# Shaping a nanobody against a bacterial ATPase domain

The surface covered by this nanobody combines short helices, a neighbouring loop and a strand, offering both hydrophobic side chains and exposed backbone. It belongs to a histidine kinase/HSP90-like ATPase domain-containing protein from Microbacteriaceae. No affinity measurement supports what follows; structures and outcomes alike are computed predictions.

Target sequence: MSTSSFEVEATVESLDVVQDHFARWWDGLGIDDPALRFKLETALAEIAANIVEHTRRTDREAGRRYTVDLDATGQELTAVLTDNGRPADVDLGAVTMADVHEESGRGLALAIAALDRLEHRHEHGRNVWTLVCER

Starting nanobody: EVQLVESGGGLVQPGGSLRLSCTTSTSNFSEYIMGWYRQAPGKQRELVASINPEDDTNYADSMKGRFTISRDNARNTVFLEMNNLTTEDTAVYYCNAIHIDEENNMRAYWGQGTQVTVSS

Backbone model:
Amino acid sequence: MSTSSFEVEATVESLDVVQDHFARWWDGLGIDDPALRFKLETALAEIAANIVEHTRRTDREAGRRYTVDLDATGQELTAVLTDNGRPADVDLGAVTMADVHEESGRGLALAIAALDRLEHRHEHGRNVWTLVCER
Amino acid sequence: EVQLVESGGGLVQPGGSLRLSCTTSTSNFSEYIMGWYRQAPGKQRELVASINPEDDTNYADSMKGRFTISRDNARNTVFLEMNNLTTEDTAVYYCNAIHIDEENNMRAYWGQGTQVTVSS
Repeated sequence: MSTSSFEVEATVESLDVVQDHFARWWDGLGIDDPALRFKLETALAEIAANIVEHTRRTDREAGRRYTVDLDATGQELTAVLTDNGRPADVDLGAVTMADVHEESGRGLALAIAALDRLEHRHEHGRNVWTLVCER
Repeated sequence: EVQLVESGGGLVQPGGSLRLSCTTSTSNFSEYIMGWYRQAPGKQRELVASINPEDDTNYADSMKGRFTISRDNARNTVFLEMNNLTTEDTAVYYCNAIHIDEENNMRAYWGQGTQVTVSS
């Protein structure tokens, strides 16, 4: 099994750091499946961006952080993002519908649809996002 | 486990119209966000249209005015009416169903796709 775990500040500037860690992790897997990479990479970027925006709206303290845990098994790729912010009041249904008008090709609606499963919960003072793509 | 079966694809001349259908196997169809996506050869899959349980609809900008998504909850079916088709609409069209439960857990289901070819 191949895993990667890292922590970043919940800032727009750190989104590139998440992407760099993902790219290194992906390259280490030796998987030649660009469509699969695109699915998980895009979803990870969109959820990370939502954590940054949620933190900005609800927490004025500088230095809030979140962790990203990447795991690959023979059957699934998983990304788990964990922060210590206030409960994310995210209506996934509304978010899925709202992103249709984006011109980027990386809208959250497409990212959510690309995942096989997406879970969010808030427990013990932490938001935990679990993203799953089946191989 | 939700099965999605698309139908209505085929060959059509430029300027023509097609109606796609997607029937689902679920007993709670009215709770799903239904969508149509498409993928042309060598391109990324892209959203065409979606419709939520409240019948709110969204369309990608390039489809606005030409395509109409609708649903029939009694028949567990979502439709895509496509008008004024051009060769750039040639793609495999996929039906998608998303269920989001009260605990904010999402599951997504995809059909096998139906080919639409616009050619003279």

Numbering is sequential along each chain, not by an antibody scheme. Initially, the binder's CDR2 gathers around target Met97, while CDR3 lies against target Leu92, Ile112, Ala113, Arg117 and Leu118. Framework residues Tyr37 and Trp110 also meet target Ala113. Each candidate is built from and compared with the reference, the best design so far.

## Ile98→Glu

This CDR3 swap is predicted to be strongly deleterious. Binder Ile98 rests against target Ala113, whereas the glutamate version cannot be placed reliably on the target. The cost of burying a charge in a nonpolar patch is a likely cause.

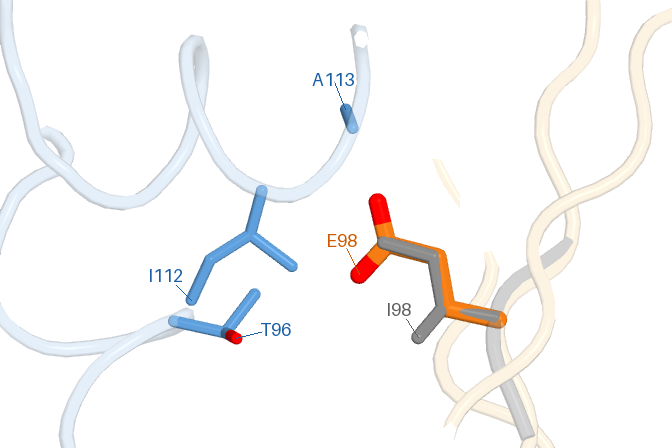
Ile98→Glu on the earlier pose near target Ile112 and Ala113, with the old side chain gray, the new one orange and target residues blue. Each close-up shows one of several predicted models, with close polar atoms joined by dashes; a bond that most other predictions lack is treated as absent in the text.

## Ser50→Asp

Aspartate at this CDR2 position makes the nanobody far less likely to bind, by the model. The serine touches target Met97, and after the swap no convincing complex emerges. A carboxylate is probably poorly accommodated beside the hydrophobic methionine.

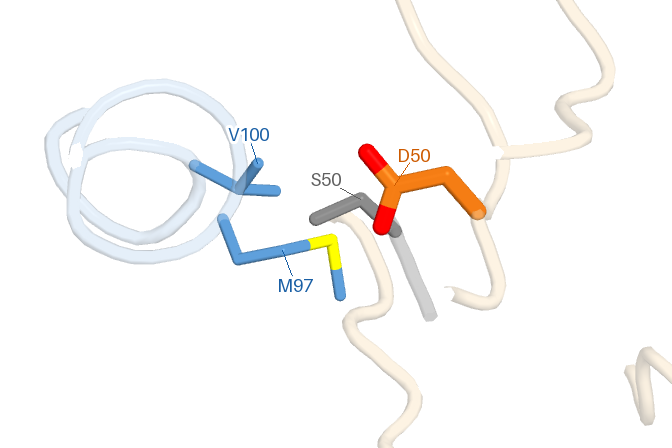
Ser50→Asp beside target Met97 and Val100.

## Ser50→Asn

Asparagine at the same position is expected to enhance affinity, and this candidate becomes the reference. The contact with target Met97 persists. Because asparagine resembles aspartate in size but is neutral, the pair suggests that charge, rather than bulk, is the obstacle here.

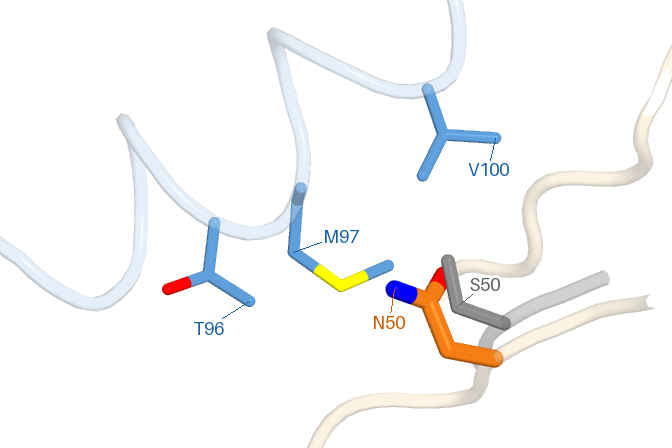
Ser50→Asn beside target Thr96, Met97 and Val100.

## Asp56→Asn + Thr57→Ile + Ala108→Ile

Together these swaps are expected to help greatly, and all three enter the reference. The two CDR2 positions give up marginal contact with target Met97. In CDR3, Ala108 forms a backbone hydrogen bond with target Asp116; Ile108 instead pairs with target Leu118 and nestles among Ile112, Arg117 and Leu118.

The whole binder shifts. Its Arg45 gains hydrogen bonds to the target backbone at Ala113 and Leu115, and its Asn104 backbone bonds to target His120. Binder Met106 relinquishes its bond to target Leu118, Asn105 leaves target Glu119, and Arg107 escapes the like charge of target Arg117. The isoleucine plausibly anchors a new alignment along the strand, but no single swap can be credited.

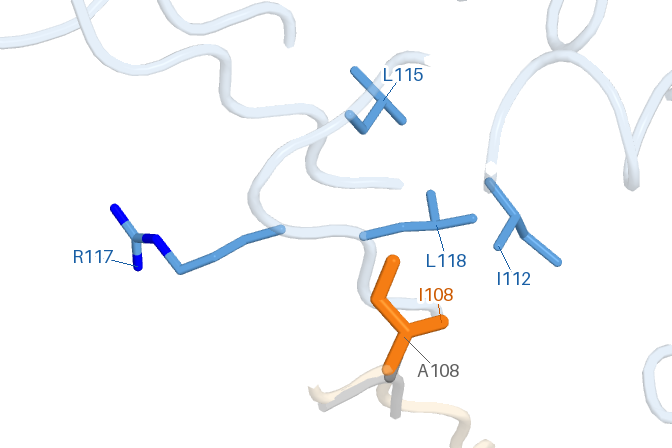
Ala108→Ile among target Ile112, Leu115, Arg117 and Leu118, with the old binder laid onto the new pose.

## Ile33→Leu

This CDR1 swap is expected to reduce affinity. Isoleucine only grazes target Gly93, while leucine reaches target Leu92, Val95 and Thr96. The added contact does not explain the result, and shows that touching more of the target need not improve a design.

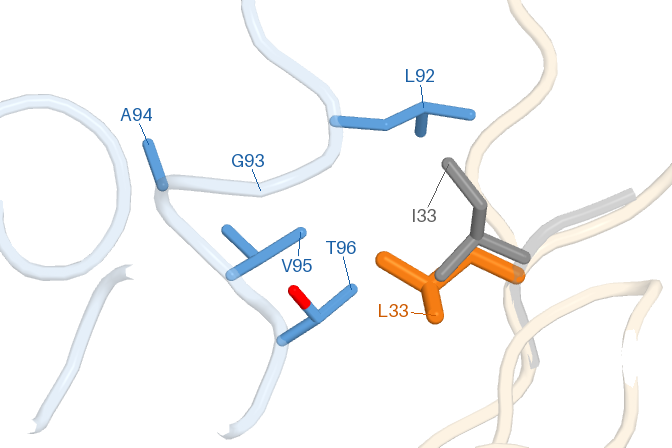
Ile33→Leu along target Leu92 to Thr96.

## Asn50→Ser

Restoring the original serine is predicted to be deleterious. The asparagine's light contact with target Val95 and Thr96 disappears, and binder Met106 comes away from target Ile112. The longer amide seems useful in the shifted pose too, and it stays.

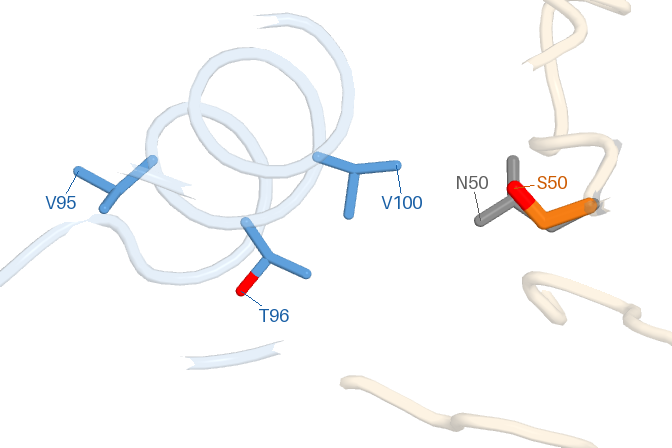
Asn50→Ser near target Val95, Thr96 and Val100.

## Ile108→Asp

This candidate is much less likely to bind, by the model. Isoleucine supplies packing around target Ile112 and backbone pairing with target Leu118; aspartate yields no dependable binding arrangement. Despite the nearby positive charge of target Arg117, the site appears to need a nonpolar side chain.

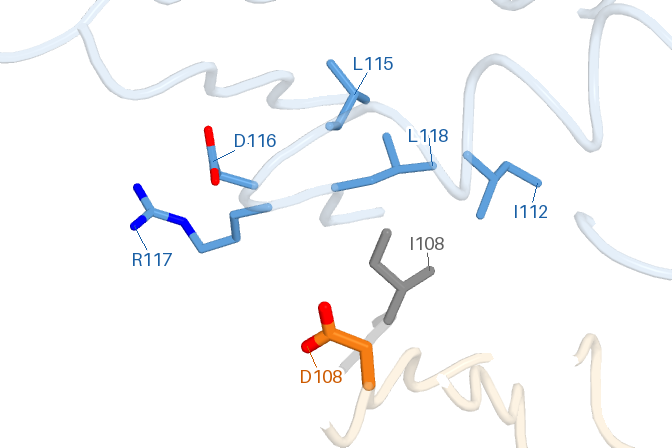
Ile108→Asp beside target Ile112 and Leu115 to Leu118.

## Glu103→Asp

Shortening this CDR3 acid is predicted to be neutral, so glutamate remains. A glancing contact with target His122 vanishes, and binder Asp61 comes near the similarly charged target Asp99. Position 103 appears peripheral to the interface.

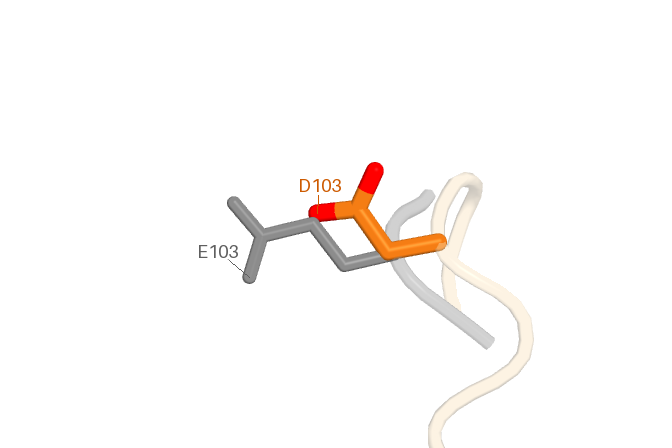
Glu103→Asp, with no target residue close enough to draw.

## Asn58→Phe

With this CDR2 swap the nanobody is about as likely to bind, by the model, and the reference stands. Asparagine contacts target Thr96 and Met97 and hydrogen-bonds to the Thr96 backbone. Phenylalanine lies against target Met97 and Ala98, so nonpolar packing may offset the lost bond.

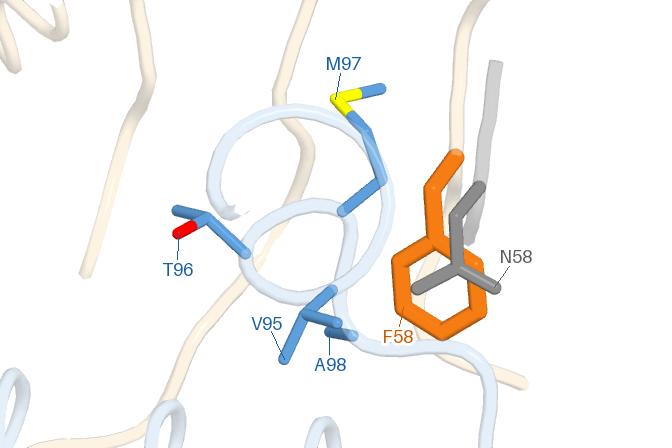
Asn58→Phe along target Val95 to Ala98.

## Asn105→Gly

Removing this CDR3 side chain is expected to hurt badly. Asparagine leans on target Arg121 and bonds to the backbone of target His122, whereas glycine merely brushes target His120. A new salt bridge from binder Arg107 to target Glu119 does not compensate. Lost contacts and a more flexible loop may both contribute.

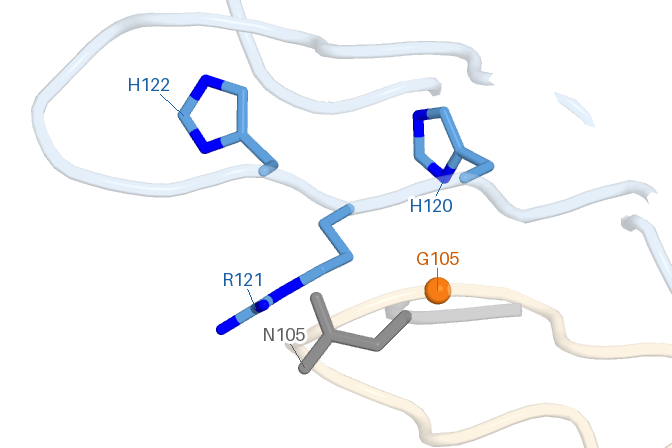
Asn105→Gly beside target His120, Arg121 and His122.

## Ile33→Val

Valine is predicted to be neutral and is not retained. One faint contact, with target Gly93, gives way to another, with target Thr96, and binder Asp61 again approaches target Asp99. Valine shares isoleucine's β-branching, which may be why it is tolerated better than leucine.

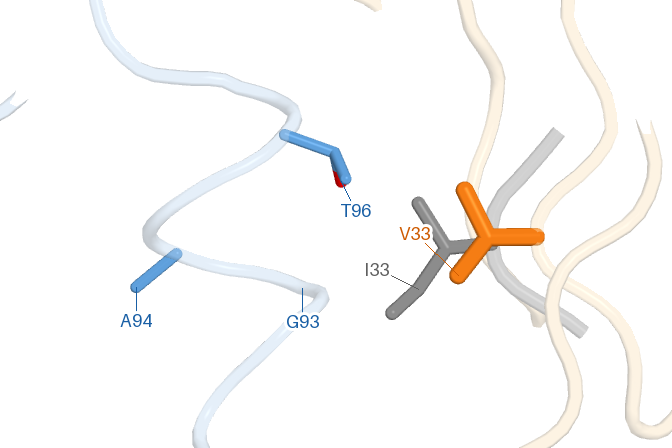
Ile33→Val near target Gly93, Ala94 and Thr96.

## Asn52→Thr

This CDR2 swap is predicted to be beneficial and joins the reference. Asparagine has no persistent partner in the current pose, while threonine just reaches target Thr96. Framework Leu47 gains packing against target Ala98, although binder Asp61 sits near target Asp99. A subtle settling against the loop may matter more than the threonine's own contact.

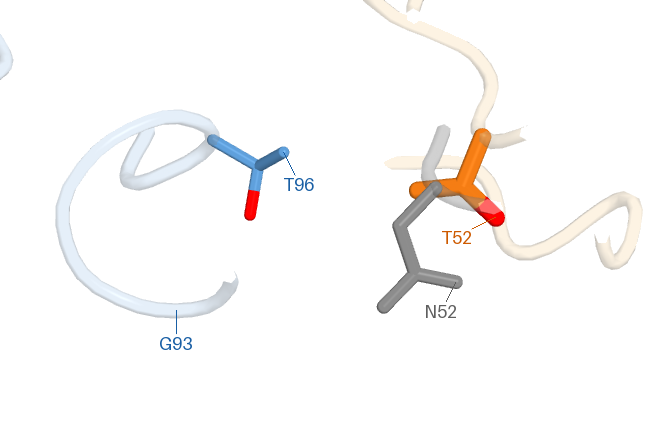
Asn52→Thr near target Gly93 and Thr96.

## Met106→Ile

Isoleucine at this CDR3 position is expected to reduce affinity sharply. Both residues touch target Val90 and pair with the backbone of target His120, but isoleucine contacts target Trp129 in place of Leu118. Methionine's long, unbranched chain probably fits this space better. New contacts from binder Asn104 to target Val90 and from binder Arg107 to target Glu119, the latter a salt bridge, do not rescue the candidate.

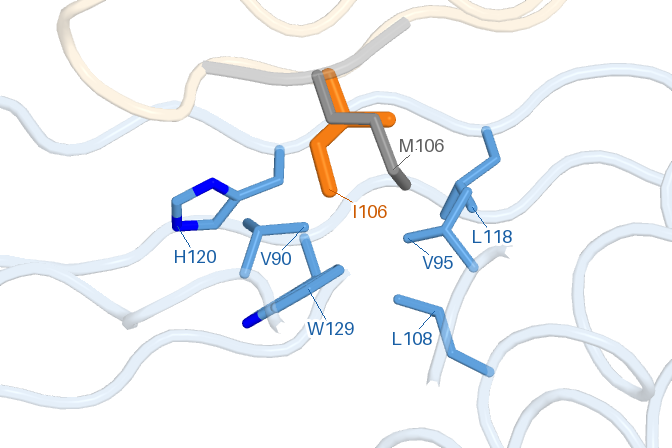
Met106→Ile among target Val90, Leu118, His120 and Trp129.

## Asn104→Trp

This candidate is less likely to bind, by the model. Tryptophan keeps the backbone hydrogen bond to target His120 and adds packing against target Ala88 and Leu92. However, binder Asn105 loses contact with target Arg121, suggesting that the large ring disturbs its CDR3 neighbour.

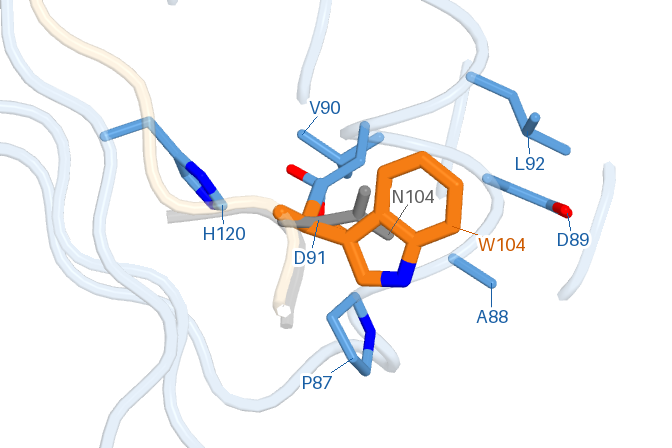
Asn104→Trp near target Ala88, Val90, Leu92 and His120.

## Ile98→Leu + Asn105→Asp + Arg107→Thr

These CDR3 swaps are jointly expected to hurt. Binder position 98 trades target Ile112 for Val95, while Asp105 preserves the asparagine's contacts with target Arg121 and His122. Binder Arg107 only skims target Leu118 and Glu119; its replacement hydrogen-bonds to target Arg121, as does the backbone of binder Met106. Losing the Ile112 contact might outweigh these bonds, but the three effects cannot be separated.

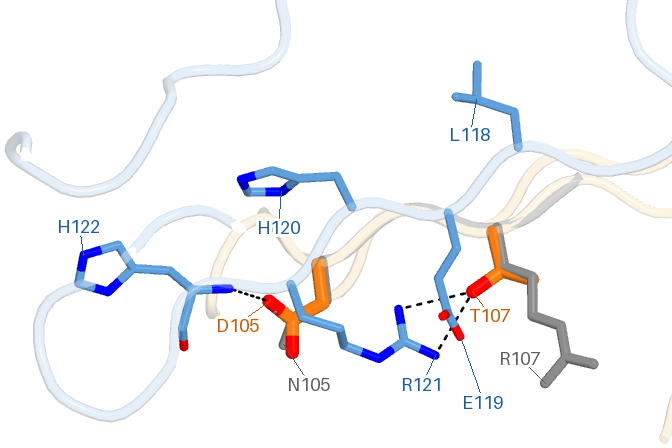
Asn105→Asp + Arg107→Thr along target Leu118 to His122.

## Ile100→Tyr

Tyrosine at this CDR3 position is predicted to be highly deleterious. Isoleucine sits against target Val90 and Val95, whereas tyrosine hardly reaches Val90. Binder Ile98 also loses target Ile112, although binder Asn58 gains contact with target Thr96. The rigid ring apparently cannot occupy the space that suits a compact aliphatic group.

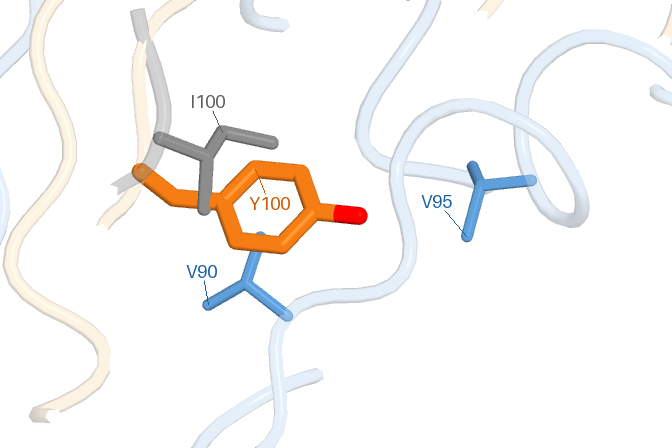
Ile100→Tyr beside target Val90 and Val95.

## Ile100→Trp

Tryptophan is also expected to reduce affinity greatly. It leaves the two valines for target Ala98, His101 and Leu108, and the pose changes. Binder Tyr37 picks up target Ala109 and Ile112, and binder Gln44 moves from target Phe38 to Lys39. Binder Ile33 and Leu47 lose target Thr96 and Ala98, respectively. Both aromatic candidates point to a size limit at this position.

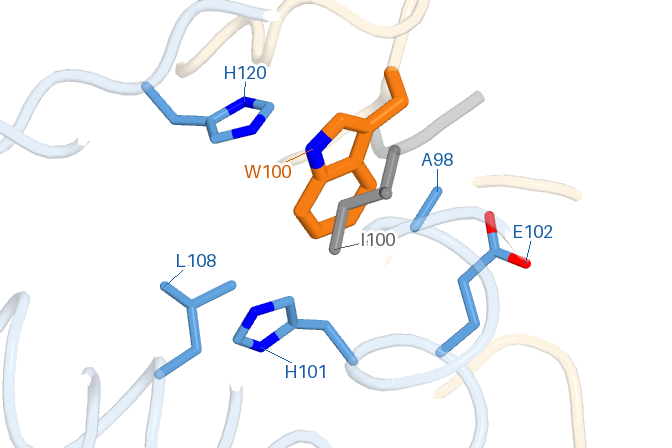
Ile100→Trp near target Ala98, His101 and Leu108, with the old binder laid onto the new pose.

## Ile108→Phe

Phenylalanine is expected to hurt, leaving the reference unchanged. The ring keeps contact with target Ile112, Arg117 and Leu118 and extends to Leu115 and Asp116, but the backbone bond to Leu118 is lost. Its bulk may hold the two main chains apart, so hydrophobicity alone seems insufficient.

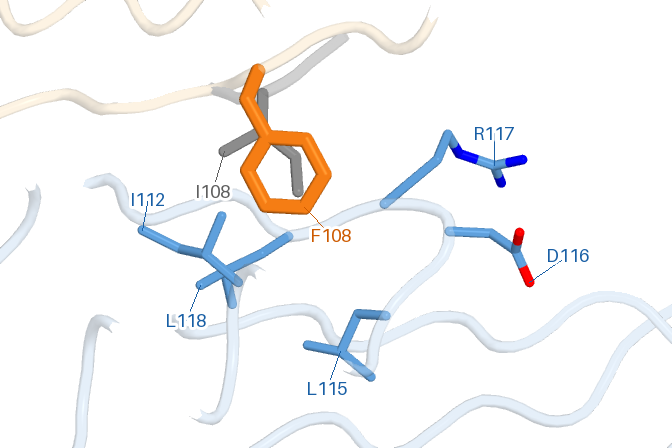
Ile108→Phe beside target Ile112 and Leu115 to Leu118.

## Ser50→Asn + Asn52→Thr + Asp56→Asn + Thr57→Ile + Ala108→Ile

The best design carries these five swaps. It is far more likely to bind than the starting nanobody, by the model, and its interface is confidently predicted.

Final nanobody: EVQLVESGGGLVQPGGSLRLSCTTSTSNFSEYIMGWYRQAPGKQRELVANITPEDNINYADSMKGRFTISRDNARNTVFLEMNNLTTEDTAVYYCNAIHIDEENNMRIYWGQGTQVTVSS

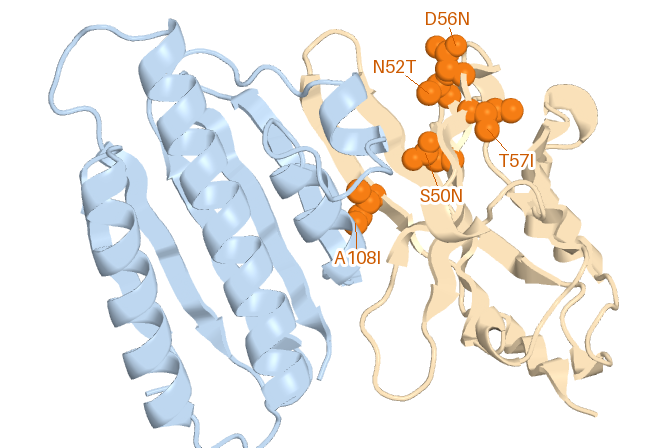
The final complex, with the target pale blue, the binder pale orange and side chains that differ from the start as orange spheres.

## What this target wants from a binder

The predictions favor a CDR3 that pairs with the target strand, through backbone bonds from binder Met106 to target His120 and from binder Ile108 to target Leu118. Around these bonds they prefer closely fitted aliphatic side chains: Ile98 and Ile108 against target Ile112, Ile100 against target Val90 and Val95, and flexible Met106 reaching target Leu118.

Neutral polar residues complete the preferred interface. Binder Asn105 bonds to the backbone of target His122 and Asn50 to that of target Thr96, with a small threonine favored at position 52. Framework Arg45 and Trp110 add bonds to the target backbone at Leu115, though neither is varied here. Binder positions 58 and 103 tolerate the swaps tried, and position 33 accepts valine.

The predictions argue against acids at binder positions 50, 98 and 108, aromatic rings at 100, 104 and 108, leucine at 33, glycine at 105 and isoleucine at 106. Extra contacts, even a salt bridge, are not expected to repay the loss of well-fitted packing or hydrogen bonds along the strand.